A glutamine sits where an arginine-bearing loop runs into a helix on the target, a nucleotidyltransferase domain-containing protein from the Terrabacteria group. An antibody Fv is modelled against this loop, the helix and the strands beside them. Every complex described here is computed, and every binding outcome is a prediction drawn from those structures, not a measurement.

Target sequence: MDLRQNVIESIRTLAKRNGVCKVILFGSRARGDNSARSDIDFAASGGNVAKFALDVDEETPALLSYDVVDLDRPVRQELIQDIRRDGVVLFEQQKA

Starting Fv: VH: QVQLVQSGAEVKKPGSSVKVSCKASGGIFEFRGLQISWVRQAPGQGLEWMGGIIIIFDITNYAQKFQGRVTITADESTSTAYMELSSLRSEDTAVYYCARLDVGSRLNVWGQGTTVTVSS VL: DIQMTQSPSSVSTSVGDRVTITCRASQDINNYLAWYQQKPGKAPKLLIYDADNLQSGVPSRFSGSGSGTDFTLTISTLQPEDFATYYCQQAEDYPLTFGGGTKVDIK

A model of the two together, with the target as the first chain:
Amino acid sequence: MDLRQNVIESIRTLAKRNGVCKVILFGSRARGDNSARSDIDFAASGGNVAKFALDVDEETPALLSYDVVDLDRPVRQELIQDIRRDGVVLFEQQKA
Amino acid sequence: QVQLVQSGAEVKKPGSSVKVSCKASGGIFEFRGLQISWVRQAPGQGLEWMGGIIIIFDITNYAQKFQGRVTITADESTSTAYMELSSLRSEDTAVYYCARLDVGSRLNVWGQGTTVTVSS
Amino acid sequence: DIQMTQSPSSVSTSVGDRVTITCRASQDINNYLAWYQQKPGKAPKLLIYDADNLQSGVPSRFSGSGSGTDFTLTISTLQPEDFATYYCQQAEDYPLTFGGGTKVDIK
């Protein structure tokens, strides 16, 4: 996994704020075979994922593009396989 | 290509529950990679999506109409998904299908259907 | 929920005819639309996904078009095996929703 600790802490804070139950890093950042300019791909479930995605885009400290896949919406199977292969759970909490 | 085989027809009384199974071919590894939806069809009527599950993550989504009455689960050890519908009414009489939700959010593999009849 | 309004509800037609079925979504669904064929006593069979992509093994006489809210399934030259009921289904948001169906019958 190639992700700065301050980004991880921001993601966890934003997930809690929006009631998100699960956040998974996937793609090249999760594998560690990324370039310095690679996008950062998250998948999330629970709570207000749409608001979480907006907050991630606006408030995280990295200068890179973030992509948040909402697992509570219809998701292409190819993407599920990518997350299965490479995914690293960054944050998890149970629904209240 | 995965095949989905469903449990047999059931006759139920109003107020009871039914649990329909959907067994996938190809073993546990391939099963974990599936998204399974449940769709029902009342006699002479159209198709109605009830809910689905992303098996590897155990994430379920339910149509609001069925929220509180439907429970979708999966057992990886038997490669089987389940749909349980409680508090049955006569209008729940239908054929219940499981289907694989795939690329482009298409239901590309369907089980053979399970007829559930709810009568007094 | 996204409502799918399918028309016509039925059509009587002959082998060789061109058949056009339409589907309208209550809100923008981009191109996230699938078409299914269903024969009596059988599960639905996928024909078209993402509005205009033909599923593997489906004859080229079937085609789909549209985006946004208005979509069309076309059977260019109807064959005897095409008498069935056809459904559209949107996949933009949960719940996945289907059109009411179009029964294509022999005239």

Residues are numbered sequentially along each chain, without an antibody numbering scheme. Binder residues carry the label VH or VL, and unlabelled residues belong to the target.

At the start, the glutamine, Q77, forms hydrogen bonds with VH Q35 and the backbone of VH G33. The hydrophobic side chains of CDR-H2 cover I24, S45, L71, I80, I83 and R84, while acidic VL residues pair with R73 and R76 in the loop. Each variant is compared with the parent sequence, meaning the best design up to that point.

VL D50N, in CDR-L2, is a poorer predicted binder. The aspartate forms a salt bridge with R76, and asparagine has nearly the same shape without the charge. Loss of that attraction is a likely cause, though the variant cannot be placed reliably on the target. The aspartate stays.

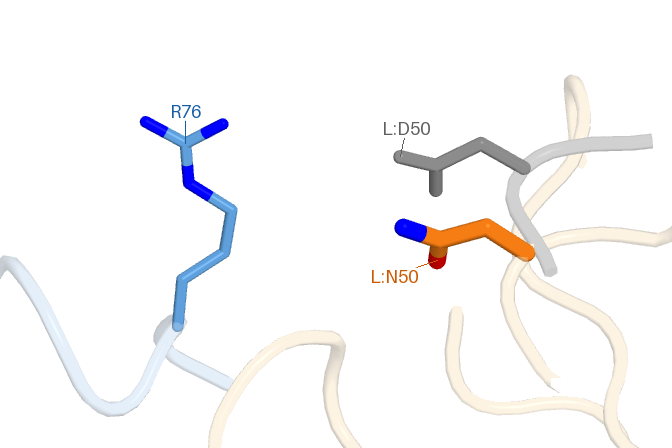
VL D50N beside R76, with the old side chain in gray, the new one in orange and the target in blue. Dashes in these pictures mark polar contacts in a single prediction; the text follows the consensus of the predictions, so the two can differ.

With VH R100A, at the base of CDR-H3, the modelled interaction gets much stronger. Neither residue keeps a contact with the target, so the effect appears indirect. In CDR-H1, VH F29 lets go of R84, and VH E30 packs against it and forms a salt bridge; VH F57 also reaches K22. Removing a bulky cation may let the loops settle differently against an arginine-rich surface. This variant becomes the parent sequence.

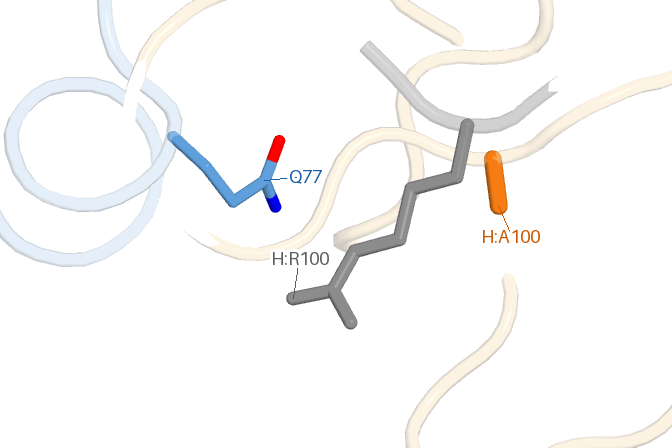
VH R100A, shown with target Q77.

VH L34R, in CDR-H1, comes out far behind in the prediction and is dropped. The leucine only grazes Q77, and the variant has no dependable pose, so direct contacts do not explain the loss. The leucine may support the loop from within, a role that a long, charged side chain would fill poorly.

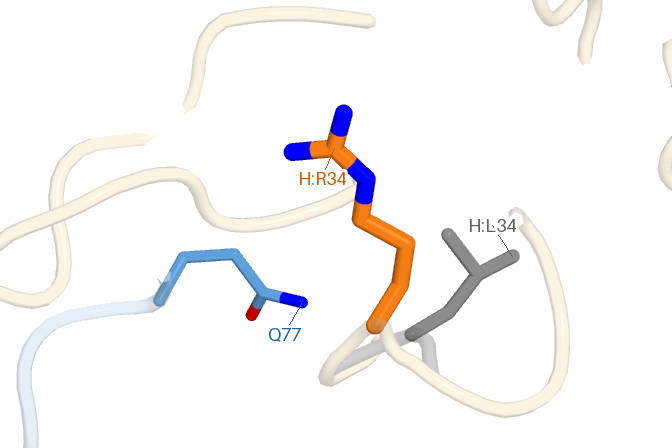
VH L34R near target Q77, with the variant laid onto the pose of the parent sequence.

VH G33I/Q35P leaves predicted binding about level. VH I33 keeps the backbone hydrogen bond to Q77, loses the one to Q81, and lies against I80, Q81 and R84. Proline cannot reproduce the hydrogen bonds of VH Q35 to Q77 and the V75 backbone, and it only brushes the helix. New packing may offset the lost polar contacts, and the parent sequence is retained.

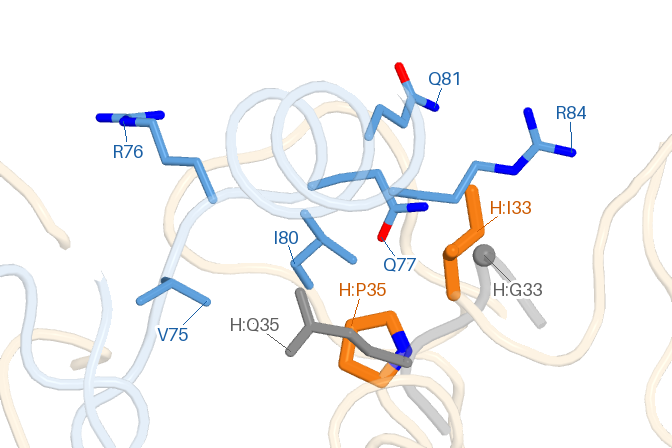
VH G33I/Q35P with target V75, R76, Q77, I80, Q81 and R84.

VH I56L/G104Y performs much like the parent sequence in silico and is not adopted. In CDR-H2, leucine rests on R84 as isoleucine does. In CDR-H3, the backbone of VH G104 bonds to E78 and the Q77 backbone, whereas the tyrosine makes no lasting contact. Either those bonds contribute little here or the leucine compensates for them.

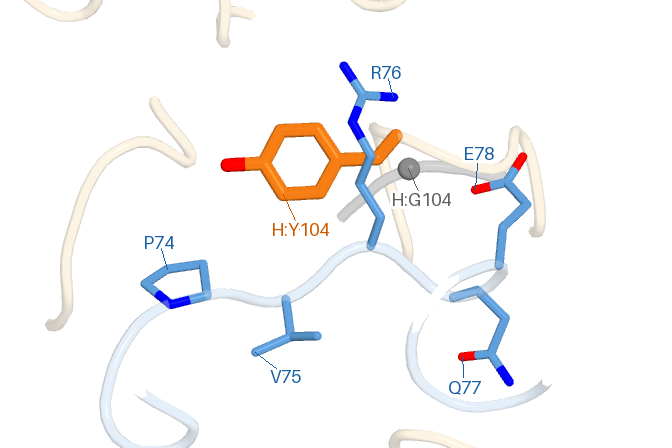
VH G104Y alongside the target stretch from P74 to E78.

VH I54F with VL D50W underperforms by a wide margin in silico. Phenylalanine still meets I80, while tryptophan trades the salt bridge to R76 for packing against R76 and E78. Together with VL D50N, this suggests that R76 favors a charged partner, although the larger ring in CDR-H2 could share the blame. Neither mutation is kept.

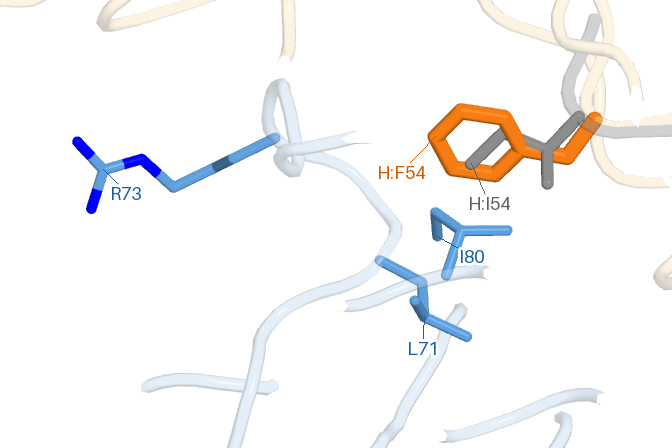
VH I54F among target L71, R73 and I80.

VH I56V/S105L is a better predicted binder and becomes the parent sequence. Valine preserves the contact with R84. In CDR-H3, the serine's hydrogen bond to the V75 backbone gives way to a leucine lying along P74, V75 and R76, and VH F57 gains contact with I80. Proline, valine and the aliphatic stem of arginine offer a nonpolar surface, and covering it plausibly drives the gain, though neither mutation is tested alone.

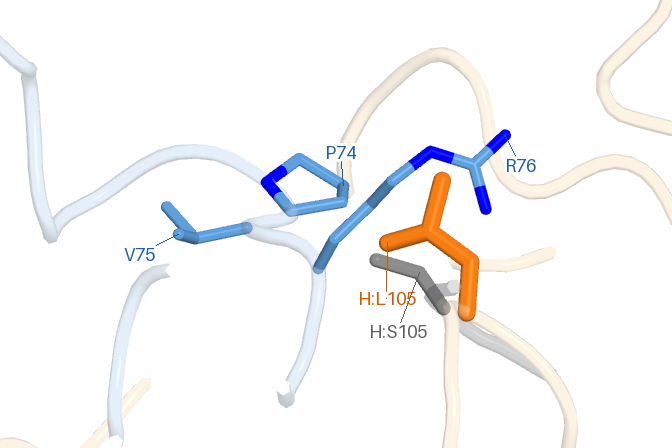
VH S105L against target P74, V75 and R76.

The modelled interaction gets weaker with VH V56I/L105G, which is set aside. The restored isoleucine still contacts R84, but glycine has no side chain to cover the target loop and only skims R76 and Q77. Neighboring VH G104 loses its backbone bond to Q77, and VH N61 loses contact with D72. Both lost packing and a more flexible CDR-H3 could contribute.

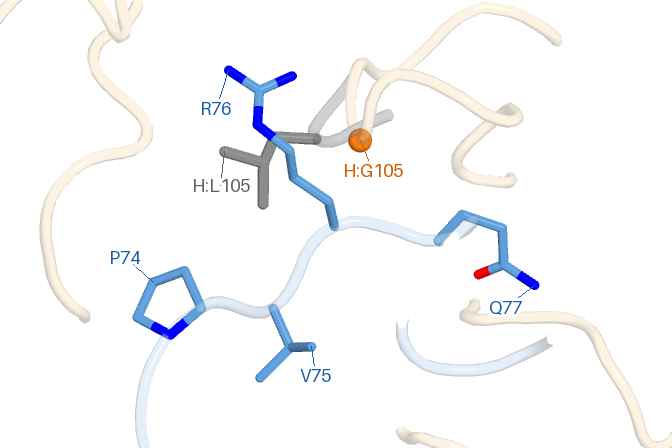
VH L105G with target P74, V75, R76 and Q77.

VH R106S with VL E92I comes out ahead in the prediction, and both mutations join the parent sequence. VH position 106 has no persistent target contact before or after. In CDR-L3, the glutamate's salt bridge to R73 is lost, and isoleucine makes only glancing contact with R73 and P74. These contacts do not account for the gain. As with VH R100A, removing a CDR-H3 arginine may ease the approach to a basic site, but its share cannot be separated.

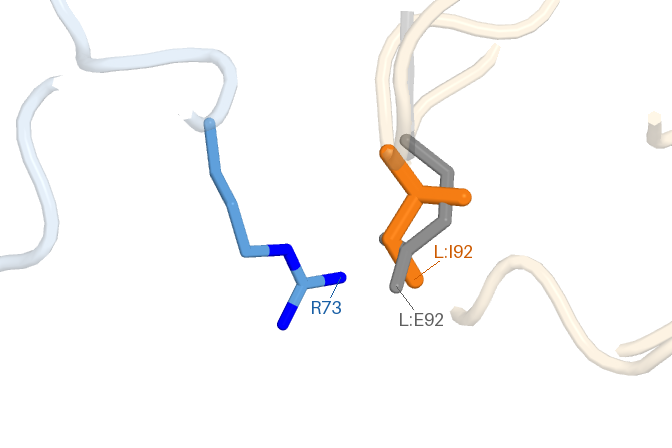
VL E92I next to target R73.

Combining VH G104E with VL Y94M gives a much poorer predicted binder, and the parent sequence stands. Glutamate forfeits the glycine's backbone bonds to Q77 and E78 and scarcely reaches R76, despite its opposite charge. In CDR-L3, methionine retains the tyrosine's contacts with R73 and P74 but leaves D72. VH G33 also loses its bond to Q81. Since an earlier variant tolerates the loss of VH G104, suspicion falls on the missing aromatic ring or on glutamate in particular.

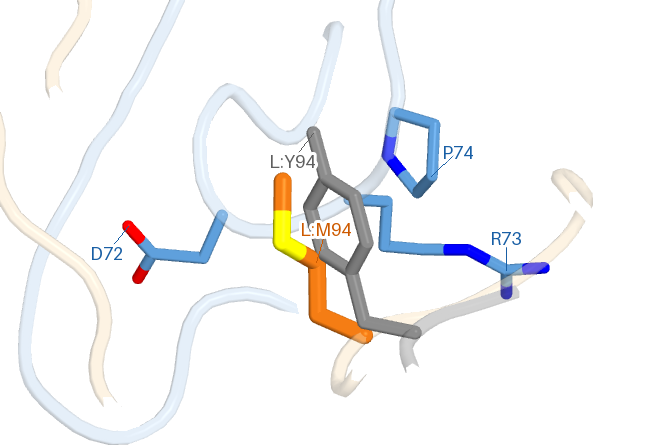
VL Y94M facing target D72, R73 and P74.

VH I54M/L105Y falls behind in the prediction and is not carried forward. Methionine touches V75 as well as I80, tyrosine covers the same loop residues as leucine, and VH L101 settles against Q77. The contacts alone do not explain the decline; the branched aliphatic side chains may simply fit better than a flexible thioether or a broad ring.

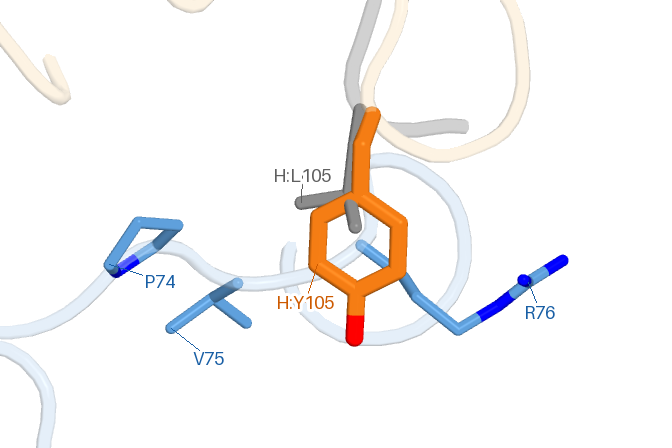
VH L105Y over target P74, V75 and R76.

VH I54L/L101S makes the modelled interaction far weaker and is discarded. In the parent sequence, VH I54 sits on I80, and VH L101 lies at the edge of contact with V75 and Q77. The variant's placement is too uncertain to assign new contacts. Shifting the side-chain branch may spoil the fit to I80, or serine may deprive CDR-H3 of hydrophobic support.

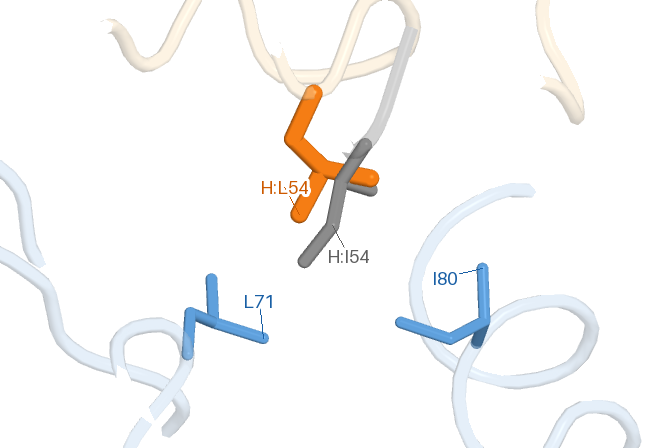
VH I54L, shown with target L71 and I80.

VH E30W with VL D93L makes no clear difference to predicted binding, so the parent sequence remains. The salt bridges to R84 and R73 both disappear: tryptophan finds no stable partner, while leucine leans on R73. The VH F29 backbone bonds to R84 again, and VH F57 leaves L71 while gaining K22 and R84. These arginines seem able to accept other contacts in place of charge pairing.

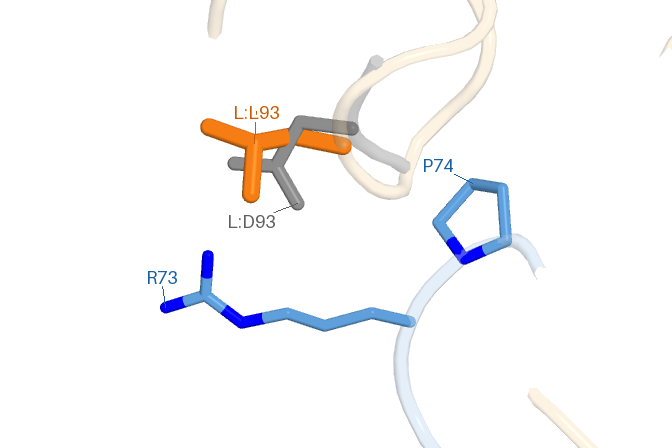
VL D93L beside target R73 and P74.

VH L105D underperforms severely in silico, and the leucine is kept. Aspartate stays against R76 but loses P74 and V75, and a new contact between VL Y32 and R76 does not make up the difference. This single mutation isolates the position's importance. The loop here appears to favor nonpolar cover, and a carboxylate probably pays to shed water without gaining a salt bridge.

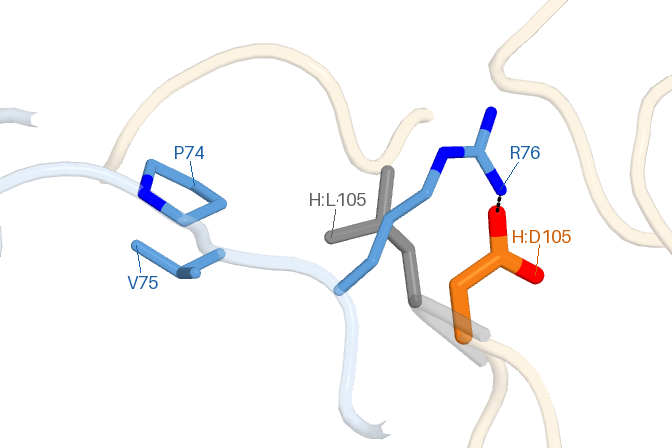
VH L105D with target P74, V75 and R76.

VH G33R/L34Q is a poorer predicted binder than the parent sequence. The arginine keeps the backbone bond to Q77, exchanges the bond to Q81 for packing, and brings positive charge close to R84. Glutamine, like the leucine before it, hardly meets Q77. Repulsion from R84 is a reasonable explanation, as is poorer loop support, which would also fit VH L34R. Neither mutation is retained.

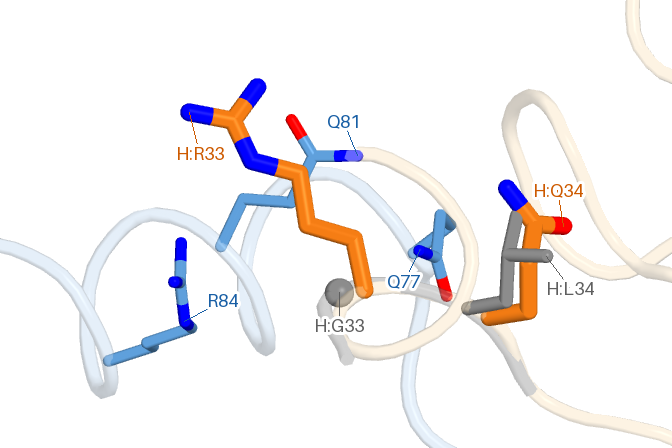
VH G33R/L34Q near target Q77, Q81 and R84.

The best design overall carries VH I56V/R100A/S105L/R106S and VL E92I. It comes out far ahead of the starting Fv in the prediction, and its interface is modelled with confidence.

Final Fv: VH: QVQLVQSGAEVKKPGSSVKVSCKASGGIFEFRGLQISWVRQAPGQGLEWMGGIIIVFDITNYAQKFQGRVTITADESTSTAYMELSSLRSEDTAVYYCAALDVGLSLNVWGQGTTVTVSS VL: DIQMTQSPSSVSTSVGDRVTITCRASQDINNYLAWYQQKPGKAPKLLIYDADNLQSGVPSRFSGSGSGTDFTLTISTLQPEDFATYYCQQAIDYPLTFGGGTKVDIK

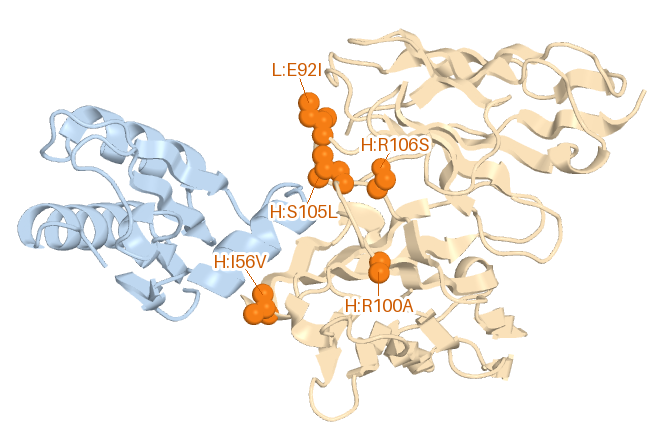
The whole final complex, with the target in pale blue, the binder in pale orange and the side chains that differ from the start as orange spheres.

Against this target, the predictions favor a binder that covers nonpolar surface on the loop and helix while offering hydrogen bonds around Q77. On the loop, that means leucine at VH 105 across P74, V75 and R76, an acid at VL 50 opposite R76, and probably tyrosine at VL 94 along D72, R73 and P74. On the helix and strands, hydrophobic VH I54, V56, F57 and I59 supply the packing. VH 56 appears to accept several aliphatic residues, whereas every variant replacing VH I54 falls behind, always alongside another mutation. VH G33, Q35 and G104 provide the hydrogen bonds, and VH E30 and VL D93 pair with R84 and R73, though each is replaced in some variant without a clear net cost.

The predictions also favor small, neutral residues in place of CDR-H3 arginines, clearly at VH 100 and possibly at VH 106. They argue against new arginines at VH 33 or 34, loss of the charge at VL 50, and glycine or aspartate at VH 105. Polar replacements for VH L34, and perhaps VH L101, also fare poorly in the models, even though those leucines hardly touch the target.